The target was an Hpt domain-containing protein from a Pseudobdellovibrionaceae bacterium.

Target sequence: MSGIDIPEEMKAKYIERRKQDYVACLDALNKNDFETFLRIGHQLKGNAASFGYDDLGLIAAELENAARAQNLSQIKSLLSKFENFLKNK

Starting binder: NKLLREMARLIEEVKKKIKEKGWSPDDAERALEIIEIQARKVEKAFRNGDDDAEEKLRNLLSYMKKIV

Co-folded model of the target and the binder:
């Protein structure tokens, strides 16, 4: 958490945007759209820690890797982890 | 102050790096807003002579370095 204070409203809005990303991921799964998983994985790997969510950053890095490998089984597992992350917010 | 000049330089570097990271506009804008809020707190702490002013600055520098 780098010792800086992130306003709770900004953290909450960050989570709301990630809930929209999760919905996009479910749609992408129905379409085997690996580009969506690549984009979301790359974006969240890059910024989750800046909003205080290191755990989401780890999930996102794995999602990017699974998308590059086109590994649907791993993607499904990671989307479950993403959903569980969001339930706790 | 040398550390405050480093803060200003690093803020400009973050603005450039965020453009290159492909973040959504909302995520980038909010991160920059966080940095601006913290920078103002740092400047106020230095003006007031707060004992923790340098600590606040070093924390903000560390935060920004994770982005660049």
């Amino acid at each position: 958490m780098s010792g800086i204070d992130i306003p709770e409203e900004m953290k909450a809005k960050y989570i709301e945007r990630r809930k929209q990303d999760y919905v996009a991921c479910l749609d992408a799964l129905n379409k085997n759209d690996f580009e969506t998983f690549l984009r979301i994985g790359h974006q969240l790997k890059g910024n989750a820690a800046s909003f205080g969510y290191d755990d989401l950053g780890l999930i996102a890095a794995e999602l990017e890797n699974a998308a590059r490998a086109q590994n649907l089984s791993q993607i499904k597992s990671l989307l479950s982890k993403f959903e569980n992350f969001l339930k706790n917010k | 102050n040398k550390l405050l000049r480093e803060m200003a330089r690093l803020i400009e570097e973050v603005k450039k790096k965020i453009k290159e990271k492909g973040w959504s506009p909302d995520d980038a804008e909010r991160a920059l807003e966080i940095i601006e809020i913290q920078a103002r707190k740092v400047e106020k702490a230095f003006r007031n002579g707060d004992d923790d002013a340098e600590e606040k600055l070093r924390n903000l520098l560390s935060y920004m370095k994770k982005i660049v």

Every structure and binding outcome here was computed rather than measured.

## Round 1: Leu60Ile

We began in the binder's third helix with Leu60Ile, where leucine only grazed target Ile4. Predicted affinity showed no real departure from the starting design, which remained the incumbent. Isoleucine grazed the same residue, so reshaping this marginal contact apparently mattered little.

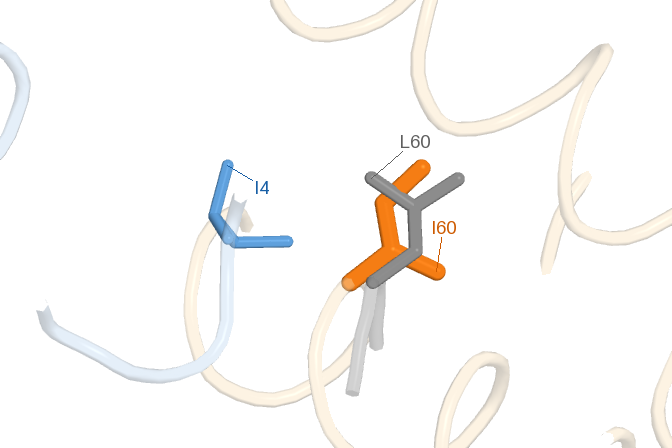
Leu60Ile beside target Ile4, with the old side chain gray, the new one orange and the target's residues blue. Here and below, any dashes link polar atoms that lie close in one sampled model; the text goes by what most predictions agree on, which may be fewer bonds.

## Round 2: Asp26Tyr

Asp26Tyr replaced a second-helix aspartate that rested against target Arg17. The variant was predicted to bind about equally, and the incumbent stayed. Tyrosine lay against target Lys13 and Arg17 and hydrogen-bonded to the Lys13 backbone. Losses elsewhere may have offset this, including binder Asp27's salt bridge to Arg17.

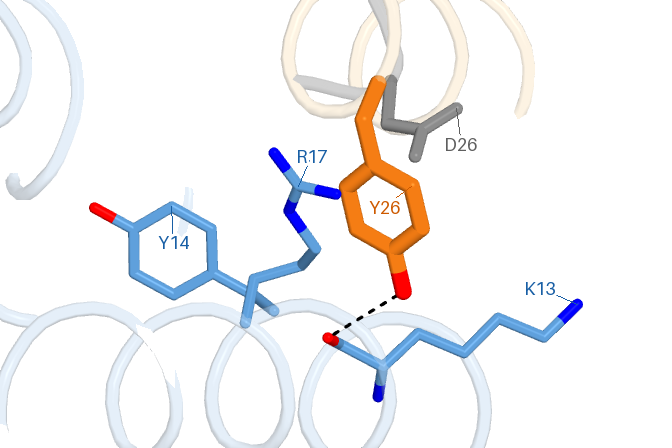
Asp26Tyr with target Lys13, Tyr14 and Arg17.

## Round 3: Trp23Phe and Ile67His

Trp23Phe changed a loop residue lying against target Gly46 and Asn47, while Ile67His changed a third-helix residue that brushed target Ser50. Once both were made, the modelled interaction was severely undermined. The binder could not be placed reliably. Perhaps the smaller ring covered too little surface, but either replacement could have been responsible.

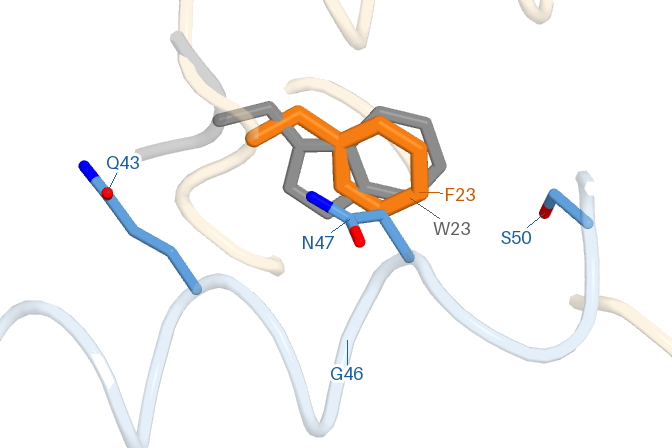
Trp23Phe with target Gln43, Gly46, Asn47 and Ser50.

## Round 4: Asp27Phe and Gln38Met

Next came Asp27Phe and Gln38Met, in the second helix. Asp27 had touched target Tyr14, formed salt bridges with Arg17 and Arg18, and hydrogen-bonded to Asn47; Gln38 had touched target Ile4 and hydrogen-bonded to the Asp5 backbone. Predicted affinity declined steeply from the incumbent's. No dependable arrangement emerged, plausibly because these nonpolar side chains could not supply the polar bonds.

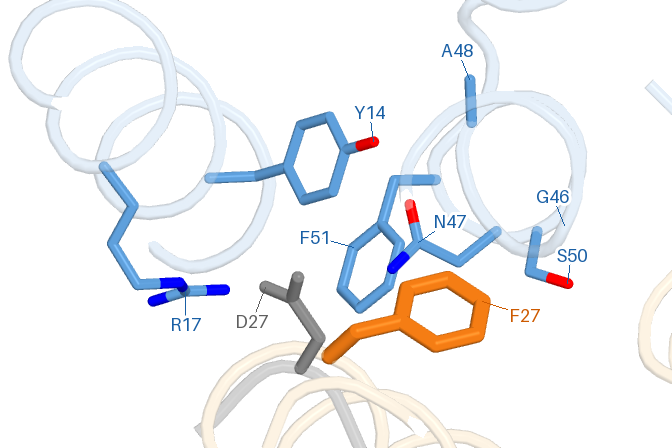
Asp27Phe laid onto the earlier pose, with target residues including Tyr14, Arg17 and Asn47.

## Round 5: Arg30Tyr

Arg30Tyr replaced a second-helix arginine that leaned on target Phe51. This variant was predicted to bind far better, and it became the incumbent. Tyrosine kept Phe51 and also reached target Lys13, Tyr14 and Arg17. Binder Asp26 gained a salt bridge to Arg17, and binder Trp23 traded target Gly46 for Ser50 and Phe51. Why might that have helped? A neutral ring could nestle among aromatic neighbours and the hydrocarbon stems of basic residues without repelling their charges.

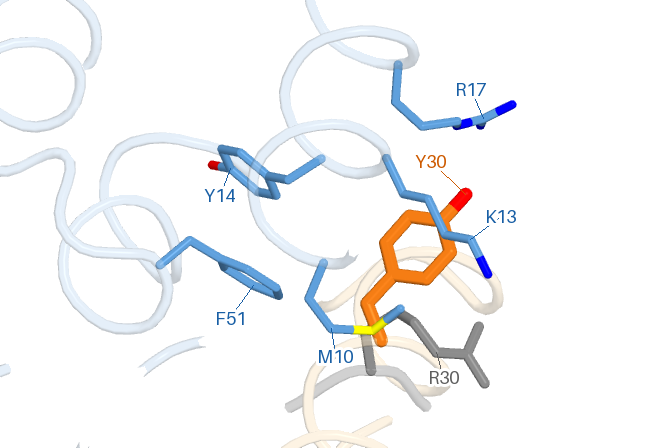
Arg30Tyr with target Met10, Lys13, Tyr14, Arg17 and Phe51.

## Round 6: Tyr30Leu and Tyr63His

Tyr30Leu exchanged that newly placed ring, and Tyr63His exchanged a third-helix tyrosine that touched target Ile4 and Ser50 and hydrogen-bonded to the Ser50 backbone. With both made, the computed interaction was greatly weakened. Leucine touched target Met10, Lys13, Tyr14 and Phe51 but missed Arg17, which also lost its salt bridge to binder Asp26. Histidine kept its neighbours but lacked the hydrogen bond. Shorter reach at either position might have explained the decline.

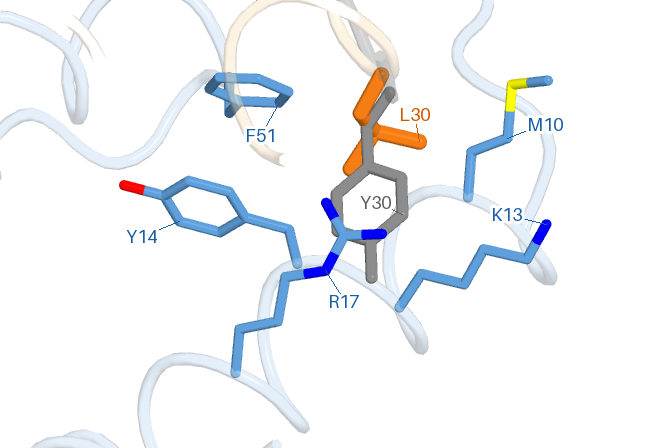
Tyr30Leu with target Met10, Lys13, Tyr14, Arg17 and Phe51.

## Round 7: Tyr30Lys and Lys65Arg

Tyr30Lys revisited the ring among target Lys13, Tyr14, Arg17 and Phe51, alongside Lys65Arg at a third-helix position with no lasting target contact. The affinity prediction fell far below the incumbent's. Lys30 retained only the packing against Phe51 and brought positive charge close to Lys13, while Arg65 stayed unengaged. The resemblance to the original Arg30 suggested that positive charge suited this patch poorly, although the replacement was not tested alone.

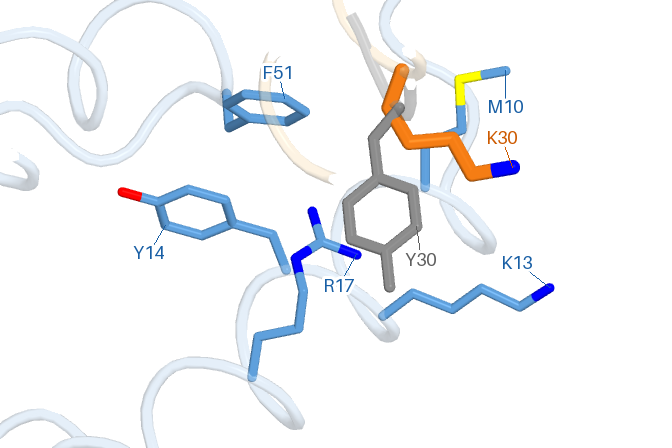
Tyr30Lys with target Met10, Lys13, Tyr14, Arg17 and Phe51.

## Round 8: Ile34Gly and Leu60Gln

Ile34Gly removed a second-helix side chain nestled against target Ile6, Met10 and Phe51, and Leu60Gln changed the leucine grazing target Ile4. The variant was expected to bind far worse. Neither new residue held a contact, and the binder shifted. Lost hydrophobic packing was a likely cause, though glycine might also have loosened the helix.

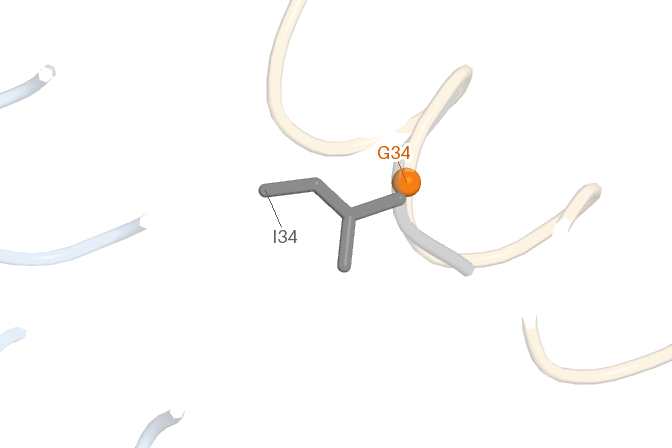
Ile34Gly, with the old binder laid onto the new pose and no target residue near enough to draw.

## Round 9: Asp27Asn

Asp27Asn neutralized a residue that, in this incumbent, touched target Tyr14, formed a salt bridge with Arg18 and hydrogen-bonded to Asn47. Once it was made, the predicted interaction was badly undermined. Asparagine still bonded to Asn47 and reached the backbone of target Gln43, but the salt bridge vanished, and binder Trp23 left target Asn47, Ser50 and Phe51. Since side-chain size hardly changed, we could infer that the negative charge mattered.

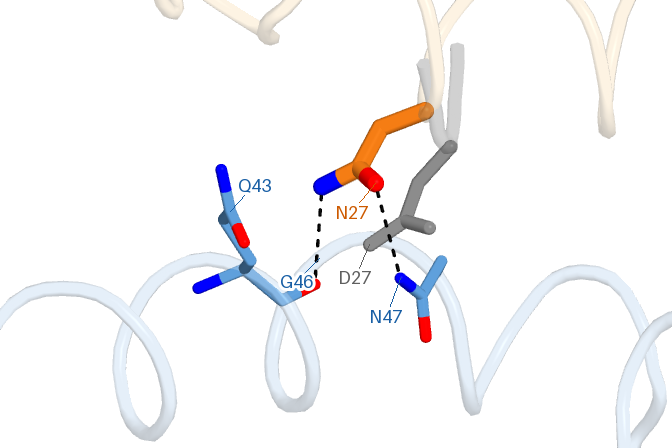
Asp27Asn with target Gln43, Gly46 and Asn47, the old binder laid onto the new pose.

## Round 10: Tyr63Ser

Tyr63Ser shortened the residue that lay against target Ile4 and Ser50 and bonded to the latter's backbone. Computed affinity dropped sharply, and no trustworthy placement was found. Serine still offered a hydroxyl, but presumably lacked the ring's reach and packing surface.

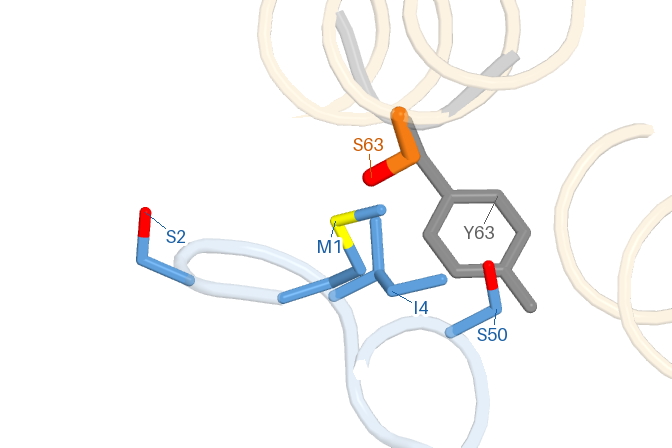
Tyr63Ser laid onto the earlier pose, with target Met1, Ser2, Ile4 and Ser50.

## Round 11: Ile37Leu and Gln38Asn

Ile37Leu and Gln38Asn changed second-helix neighbours. Ile37 had skimmed target Pro7, while Gln38 touched target Ile4 and bonded to the Asp5 backbone. The variant was predicted to bind better, and both replacements joined Tyr30 in the incumbent. Leucine settled against Pro7, and asparagine kept glutamine's contacts while also resting on Asp5. Binder Lys41 gained a salt bridge to Asp5, although binder Asp26 lost its own to target Arg17. The pair seemed to fit this target loop more closely, but neither could take sole credit.

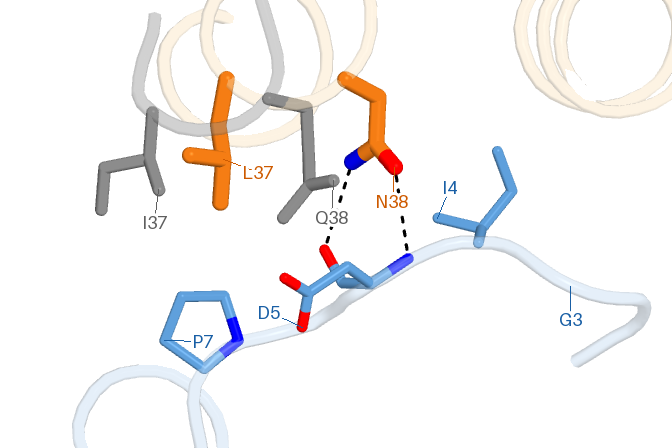
Gln38Asn and Ile37Leu with target Gly3, Ile4, Asp5 and Pro7.

## Round 12: Leu57Ala and Lys65Arg

Leu57Ala and Lys65Arg altered third-helix residues with no persistent target contact. Once they were made, the modelled interaction was essentially preserved, and the incumbent stayed. Neither new residue engaged the target, which probably explained the tolerance.

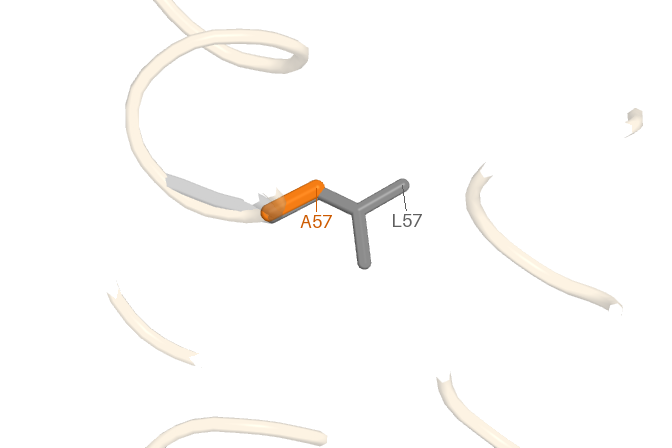
Leu57Ala, with no target residue near enough to draw.

## Round 13: Val14Ala and Lys65Arg

Lys65Arg returned with Val14Ala, in the first helix; neither original residue consistently touched the target. Predicted affinity showed a large decline. The new residues were equally unengaged, so contacts offered no explanation. Because Lys65Arg had just been tolerated, suspicion fell on Val14Ala, perhaps through poorer packing within the binder.

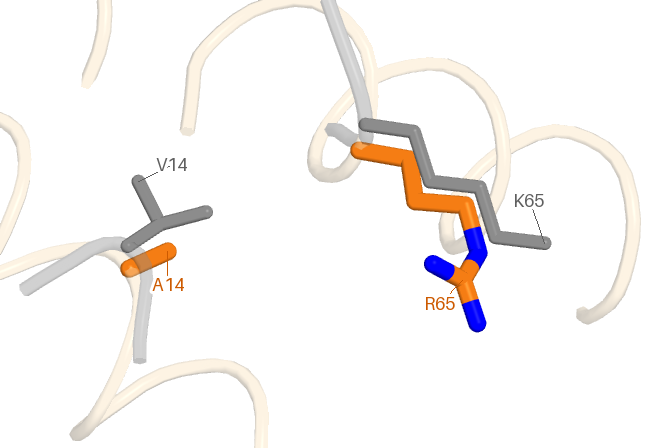
Val14Ala and Lys65Arg, with no target residue close enough to show.

## Round 14: Glu29Ala and Glu36Ala

Glu29Ala and Glu36Ala removed second-helix charges that had no regular target partner. This variant was predicted to bind far worse. The alanines made no stable contacts, and binder Asp26 actually regained its salt bridge to target Arg17, so the contacts did not explain the loss. Weaker long-range attraction to the target's basic residues was one possibility.

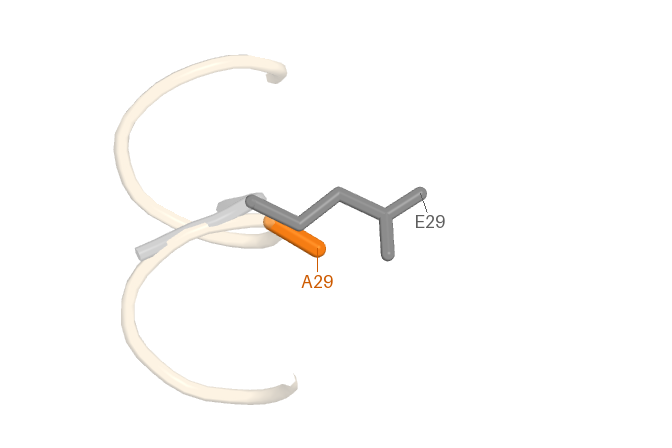
Glu29Ala, with no target residue within drawing distance.

## Round 15: Trp23Thr and Asp27Lys

Trp23Thr replaced the ring against target Gly46 and Asn47, while Asp27Lys reversed the charge paired with target Arg17 and Arg18. With both in place, the computed interaction was greatly weakened. The binder shifted, threonine held no contact, and lysine lay against Gly46, its backbone bonding to target Ser50. Lost packing and charge repulsion could each have contributed.

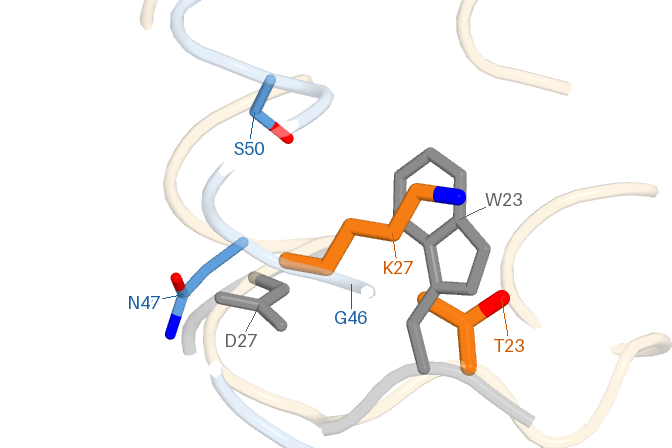
Asp27Lys and Trp23Thr with target Gly46, Asn47 and Ser50, the old binder laid onto the new pose.

## Round 16: Val14Ala and Glu43Arg

Val14Ala was paired with Glu43Arg in the binder's second helix, both at positions without sustained target contact. Predicted affinity declined, and the incumbent stayed. Neither new residue engaged the target, leaving the result unexplained by contacts. Another loss involving Val14Ala hinted that valine supported the fold, though it was never changed alone.

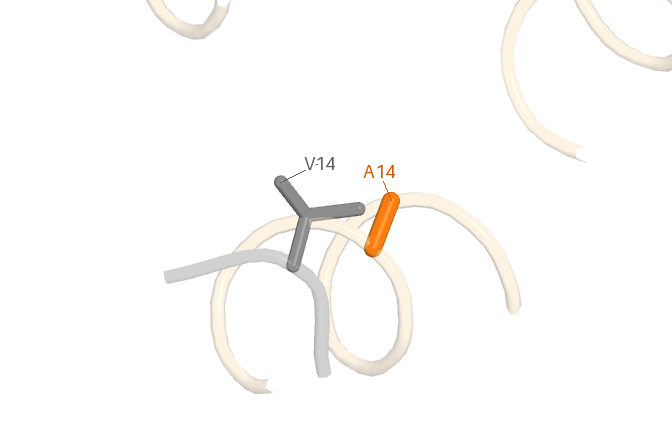
Val14Ala, with no target residue near enough to draw.

## What the predictions favored

The best design carried Arg30Tyr, Ile37Leu and Gln38Asn. Its interface was confidently modelled, and it was predicted to bind far better than the start.

Final binder: NKLLREMARLIEEVKKKIKEKGWSPDDAEYALEIIELNARKVEKAFRNGDDDAEEKLRNLLSYMKKIV

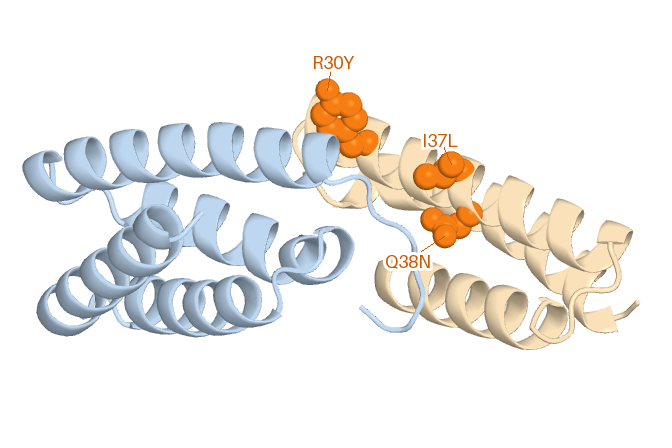
The final complex, with the target pale blue, the binder pale orange and side chains differing from the start as orange spheres.

So what did this target want? Facing its basic and aromatic patch, the predictions favored tyrosine at binder position 30 and a negatively charged aspartate at 27. Along its N-terminal loop, they favored binder Leu37 and Asn38 together, with Lys41 reaching target Asp5. They also favored tyrosine at binder position 63, long enough to lie against target Ile4 and bond to the Ser50 backbone.

Paired replacements suggested keeping the binder's bulky Trp23 against target Gly46 and Asn47, and its hydrophobic Ile34 against target Ile6, Met10 and Phe51. The predictions argued against positive charge at binder positions 27 and 30, neutralizing Asp27, or shrinking the main packing residues. More tentatively, they discouraged trimming the binder's Val14 or its Glu29 and Glu36 pair, even though none held a steady contact with the target.